The target was the DUF3572 domain-containing protein from Pseudorhodoplanes sp.

Target sequence: MLLGDLIRKFDDGNAALEALMSLNDLALVTRVEAAARENELPVGEYAARATRRYIDQASDEDWLTLIGQMARVTDPAEYFLRQALAQALAGKFG

Starting nanobody, numbered sequentially: DVQLQESGGGLVQAGGSLRLSCAASGSIAGFLVTGWWRQAPGKEREFVARITIYGKIKLADSVKGRFTISIDSAENTLALQMNRLKPEDTAVYYCFAIDSGLYWGQGTQVTVSS

Predicted complex (target, then binder):
């Protein structure tokens, strides 16, 4: 299964919410819930949009960094989701 | 392991057109990014075009208005339509994909004669 196939499943807000909850990271979930509320979005939709924007806006340098890091982790999809959410929370998601 | 294979290269007169295709061992529409780079003799590889899994397209300034990139899900191919070709477009064209890593095809030669 391609990583893109796994990540595209985050287009579904319900699946994105489930993926976020499966990280078992209460601090991250709390921050994402607050940001989603501020943007008047359900949490899952916020996460799905964060993933889409991250993929569409990533520079060539960003992709090289991501590929290098994903090769070193046990769960590349989890790593990717965390990076997408971190960028959205840092205000790069408008 | 991802495998990519280009086709459609060849010799064409300046002003002509060619259509390159890239077939993948997996679903082409499932890659995070797919696209094309090219390398002219004695030069470094040059970005040509890319398309994301969500359809966002970027083209190099040197090919905007002349080249079009698309995914054909039914044929499971990435395509590069090259119109109004110039001798400076002469290069080996490489299909690439980004997913769990960066993958390259073996390249297809495009030669544009004056």

All structures and binding effects were computed rather than measured.

The first candidate made two edits in the binder's CDR1, Ala29→Leu and Val33→Gln. The starting design had no reliable pose, so the old contacts were unknown. The predicted effect was a tighter hold, and this became the running best. Leu29 hydrogen-bonded through its backbone to target Arg8, and Gln33 grazed target Trp63. These modest contacts did not reveal which edit mattered.

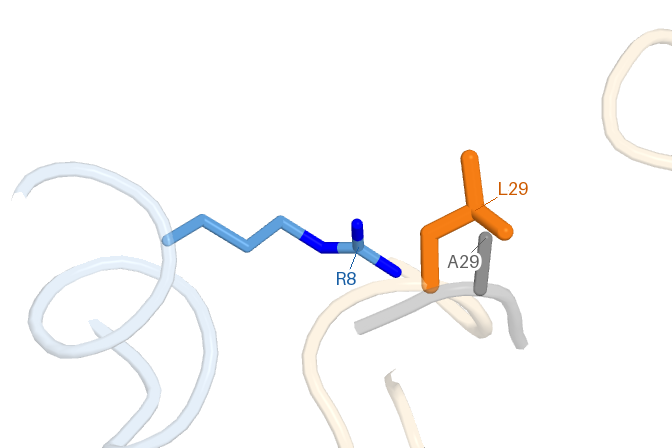
Ala29→Leu beside target Arg8, with the old side chain gray, the new one orange and target residues blue. Dashes in these pictures mark polar contacts in a single prediction; a bond that most other predictions lack is treated as absent in the text.

In CDR3, Asp99→Val replaced a residue that lay against target Leu2 and Leu3 and hydrogen-bonded to the Leu3 backbone. Predicted binding after this edit was greatly reduced, and no dependable pose remained. Valine's side chain cannot accept a hydrogen bond, so an anchor was probably lost.

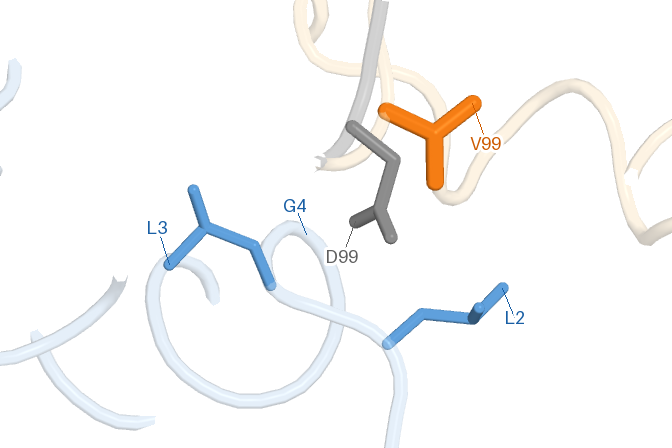
Asp99→Val beside target Leu2, Leu3 and Gly4.

Next came Thr52→Tyr and Ile53→Gly in CDR2, with Leu102→Phe in CDR3. Thr52 had touched target Ile55 and hydrogen-bonded to Asp56, Ile53 had met target Gly4, Arg8 and Ile55, and Leu102 had rested on target Ile67. The edits were predicted to weaken binding severely. The binder could not be placed reliably, perhaps because tyrosine crowded its site or glycine removed packing.

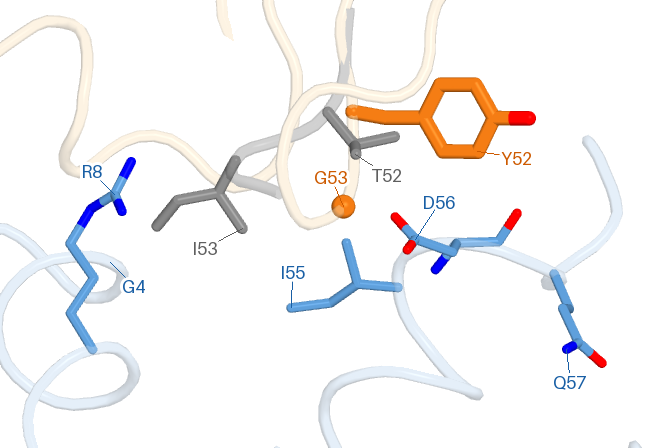
Ile53→Gly and Thr52→Tyr, laid onto the earlier pose, near target Gly4, Arg8, Ile55 and Asp56.

Leu32→Gly and Tyr54→Phe altered a CDR1 leucine nestled against target Leu3, Ile7 and Trp63, and a CDR2 ring lying on target Arg52, Ile55 and Asp56. In silico, this looked like a major downgrade, with no credible pose. Losing leucine's hydrophobic bulk was the likelier cause, though neither edit was tested alone.

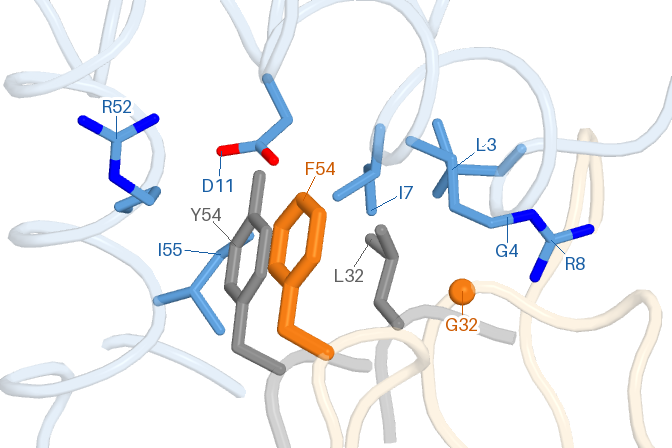
Tyr54→Phe and Leu32→Gly near target Leu3, Ile7, Arg52 and Ile55.

Another candidate combined Gln33→Val, Lys56→Val and Ser100→Ala. Gln33 had grazed target Trp63, Lys56 in CDR2 had leaned on target Asp56, and Ser100 in CDR3 had skimmed target Ile67, Met70 and Ala71. Introducing these edits decreased predicted affinity and left the pose uncertain. Removing a positive charge beside the target's aspartate may have contributed.

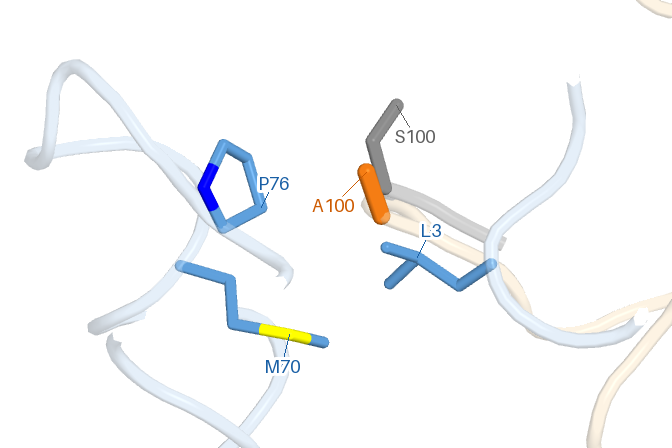
Ser100→Ala near target Leu3, Met70 and Pro76.

Gln33→Phe, Lys58→Tyr and Leu102→Met changed one residue in each CDR. Gln33 and Lys58 had just reached target Trp63 and Asp60, respectively, while Leu102 sat against target Ile67. The modelled hold was far looser. No trustworthy pose emerged to explain this, although the new rings may have been too bulky.

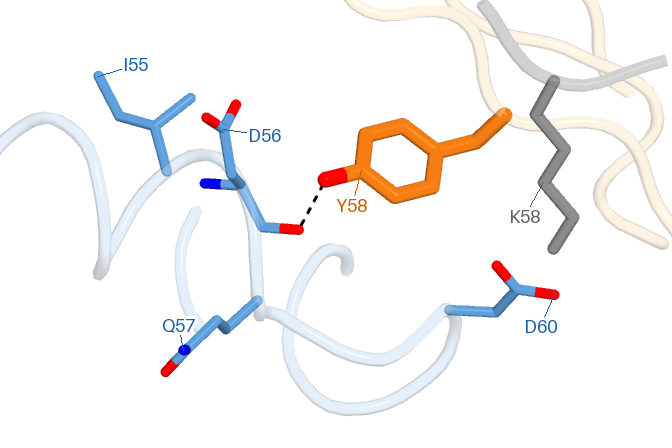
Lys58→Tyr near target Asp56, Gln57 and Asp60.

Leu29→Val, Gly101→Val and Leu102→Phe followed. Leu29 had bonded through its backbone to target Arg8, and both CDR3 residues had met target Ile67, Gly101 only faintly. Binding after these edits was computed to be reduced. The backbone bond survived, Val101 also brushed target Ala71, Phe102 added target Leu64, and Leu32 gained target Gly4. The contacts did not explain the decline: touching more of the target need not improve a design.

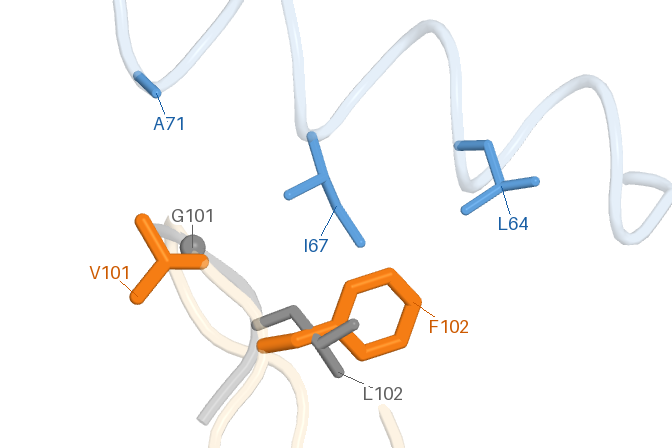
Leu102→Phe and Gly101→Val beside target Leu64, Ile67 and Ala71.

Ile53→Met, Tyr54→Phe and Lys58→Arg all fell in CDR2. Ile53 had contacted target Gly4, Arg8 and Ile55, Tyr54 had covered target Arg52, Ile55 and Asp56, and Lys58 had scarcely reached target Asp60. The set was predicted to strengthen binding greatly and became the running best. Met53 added target Ile7, Phe54 kept the ring's contacts, and Arg58 formed a salt bridge with target Asp60. Methionine's flexible reach and arginine's charge pairing plausibly helped, but their shares could not be separated.

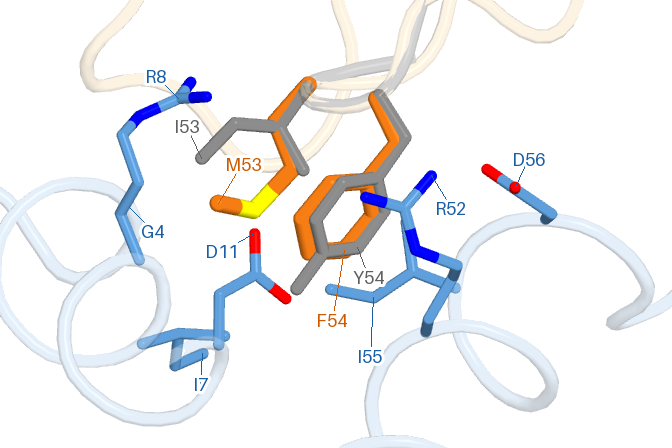
Tyr54→Phe and Ile53→Met among target Ile7, Arg8, Arg52 and Ile55.

The next candidate carried Gly30→Ile, Phe31→Tyr, Thr52→Trp and Phe54→Met. In CDR1, Gly30 had shared a backbone hydrogen bond with target Gly4, and Phe31 had rested on target Leu2. Thr52 and Phe54 had both engaged target Ile55 and Asp56. Checked computationally, this looked like a steep downgrade, without a settled pose. As with tyrosine earlier, a large ring may not have fitted in threonine's place, though the other edits clouded that inference.

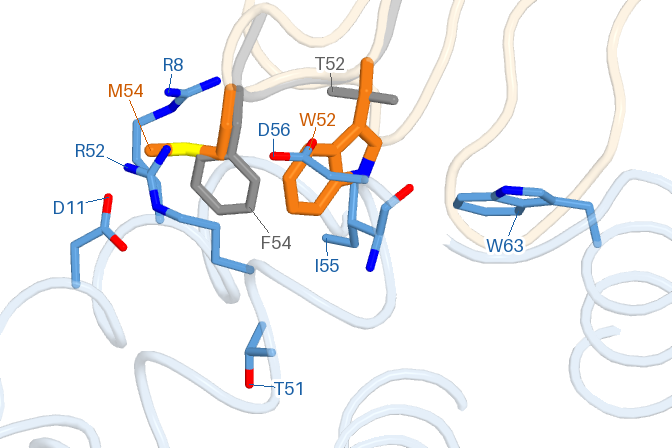
Phe54→Met and Thr52→Trp, laid onto the earlier pose, near target Arg52, Ile55, Asp56 and Trp63.

Ser100→Tyr enlarged a residue that now lay against target Pro76. Introducing it left predicted affinity about the same, so serine stayed. Tyr100 touched target Leu3 as well as Pro76, and Leu32 gained contact with target Ile7, but Asp99 lost its packing against target Leu3. The gains and the loss may have cancelled.

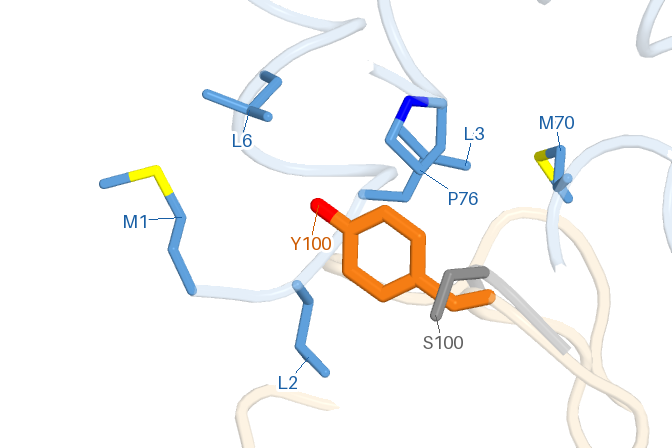
Ser100→Tyr near target Leu3, Met70 and Pro76.

Gln33→Val, Met53→Ile and Phe54→Tyr restored three starting residues. Gln33 had brushed target Trp63, Met53 had spanned target Gly4, Ile7, Arg8 and Ile55, and Phe54 had covered target Arg52, Ile55 and Asp56. The predicted hold became much looser, with no reliable pose. Arg58 was still present, so it apparently could not secure the interface without support from at least one of the replaced residues.

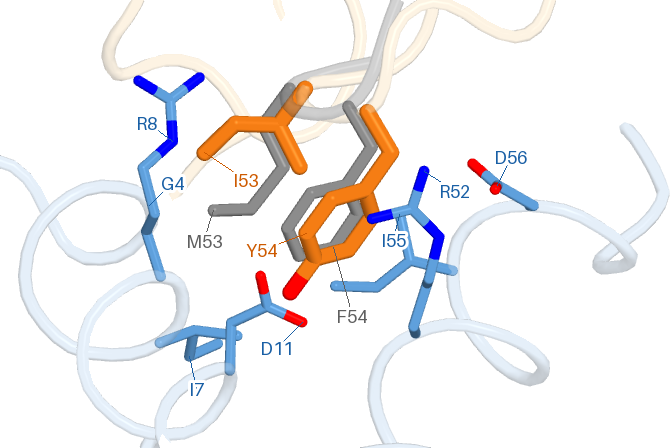
Phe54→Tyr and Met53→Ile among target Ile7, Arg8, Arg52 and Ile55.

Gly30→Asn and Phe31→Leu were then combined with Ile98→Asn and Gly101→Arg. Gly30 had bonded to the backbone of target Gly4, and Phe31 had touched target Leu2. In CDR3, Ile98 had lain against target Trp63 and Ile67, with Gly101 grazing the latter. Predicted binding after these edits improved, making this the running best. Asn30 now packed against and hydrogen-bonded to target Asp5, a plausible source of the gain, though not an isolated one. Leu31 kept target Leu2, Asn98 kept target Trp63, and Arg101 remained peripheral. Elsewhere, framework Val2 reached target Leu2 and Leu32 gained target Gly4 and Ile7, while Ser100 left target Pro76.

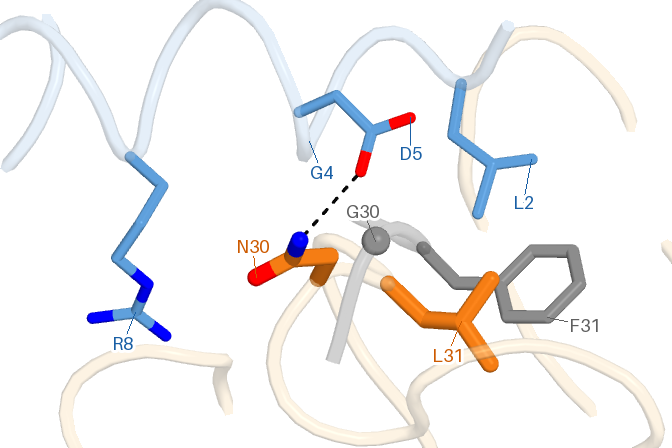
Gly30→Asn and Phe31→Leu beside target Leu2, Gly4, Asp5 and Arg8.

Asp99→Ser shortened a side chain that touched target Leu2 and Leu3 and now hydrogen-bonded to the backbones of target Leu3 and Gly4. It was predicted to weaken binding. Ser99 made only glancing contacts and neither bond, while packing against target Gly4 passed from binder Leu32 to Asn30. Together with the valine result, this suggested that the site needed aspartate's carboxylate, which can accept hydrogen bonds from neighboring backbone amides.

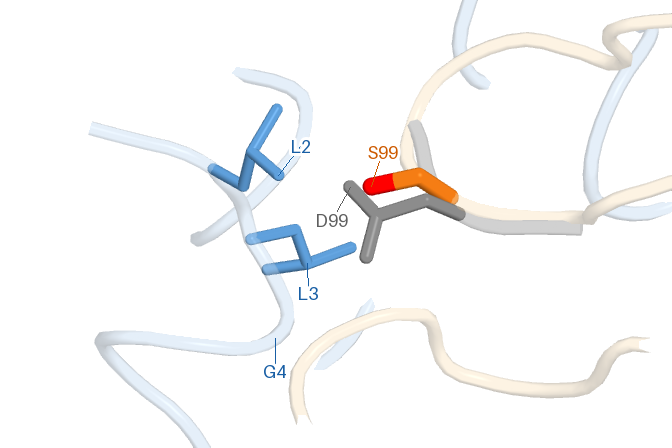
Asp99→Ser beside target Leu2, Leu3 and Gly4.

Met53→Trp, Arg58→Leu, Asp99→Ser and Ser100→Arg came together. Met53 had sat among target Gly4, Ile7, Arg8 and Ile55, Arg58 had paired with target Asp60, and Asp99 and Ser100 had both engaged target Leu3. In silico, the candidate looked like a severe downgrade and could not be positioned with confidence. Removing both the salt bridge and the bonds to the target backbone was probably costly, and tryptophan may have added crowding.

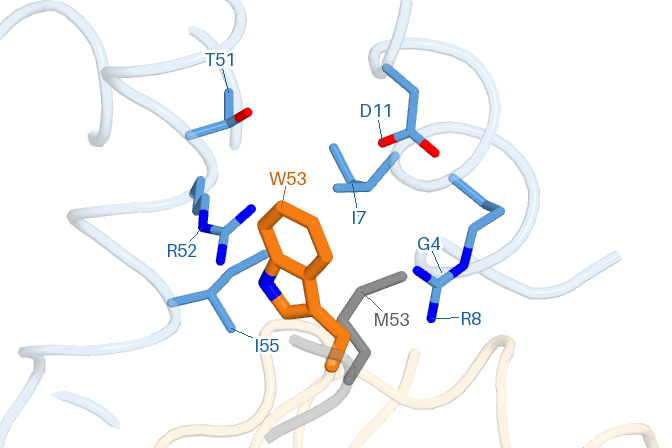
Met53→Trp, laid onto the earlier pose, among target Gly4, Ile7, Arg8 and Ile55.

Leu102→Ala trimmed a residue that by now only skimmed target Ile67. Introducing it increased predicted affinity, and the edit joined the running best. Ala102 kept that faint contact, while Met53 lost its packing against target Ile55. The contacts did not explain the gain, although a smaller side chain may have let CDR3 settle more easily.

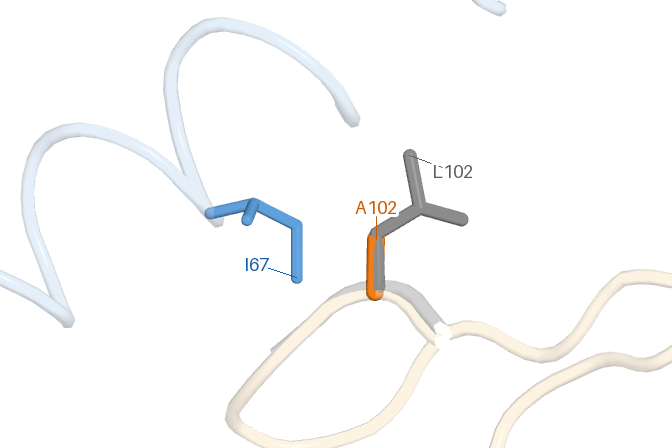
Leu102→Ala beside target Ile67.

Leu29→Val, Phe54→His and Asp99→Thr spanned all three CDRs. Leu29 had bonded to target Arg8, Phe54 had lain among target Ile7, Arg52, Ile55 and Asp56, and Asp99 had held the backbones of target Leu3 and Gly4. Modelled binding after these edits was reduced. Val29 kept the backbone bond, and His54 hydrogen-bonded to target Asp11 and Asp56 but lost Ile7. Thr99 made only light contacts. Among other shifts, Leu31 lost target Leu2 and Leu32 lost target Phe80. The new bonds probably could not compensate for losing Asp99.

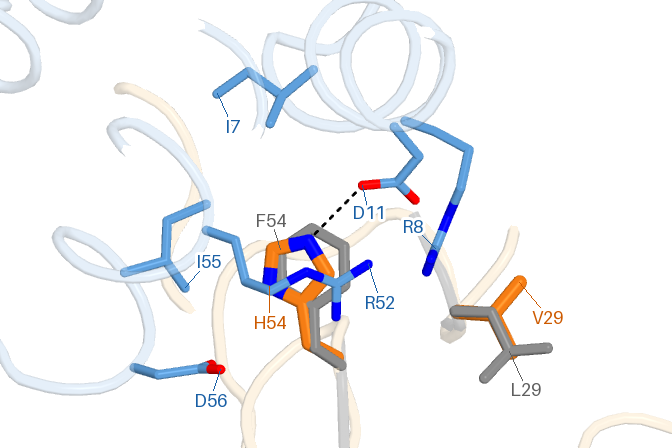
Phe54→His and Leu29→Val near target Ile7, Arg8, Asp11 and Asp56.

The overall best design carried Ala29→Leu, Gly30→Asn, Phe31→Leu, Val33→Gln, Ile53→Met, Tyr54→Phe, Lys58→Arg, Ile98→Asn, Gly101→Arg and Leu102→Ala. It had a confidently modelled interface and was predicted to bind far better than the start.

Its sequence: DVQLQESGGGLVQAGGSLRLSCAASGSILNLLQTGWWRQAPGKEREFVARITMFGKIRLADSVKGRFTISIDSAENTLALQMNRLKPEDTAVYYCFANDSRAYWGQGTQVTVSS

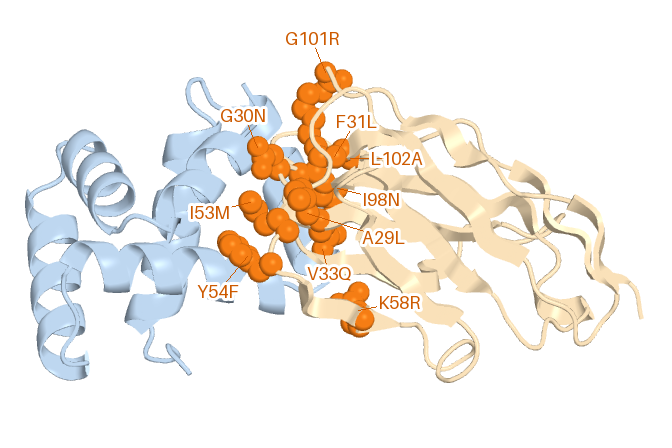
The final complex, with the target pale blue, the binder pale orange and side chains that differ from the start as orange spheres.

Against this largely helical site, the predictions most clearly favored aspartate at binder position 99, bonded to the backbones of target Leu3 and Gly4, and a small residue at 102. Evidence from combined edits favored a hydrophobic center: Leu32 against target Leu3, Ile7, Trp63 and Phe80, flexible Met53 against target Ile7 and Arg8, and aromatic Phe54 against target Ile7, Arg52 and Ile55. Around it, the favored designs matched the target's acidic residues with polar or charged partners, placing Asn30 at target Asp5, Thr52 at target Asp56 and Arg58 at target Asp60, and they kept Gln33 beside target Trp63. The predictions disfavored replacing Asp99 and, less certainly, giving the binder glycine at 32 or 53, valine at 33, or bulky rings at 52 or 53.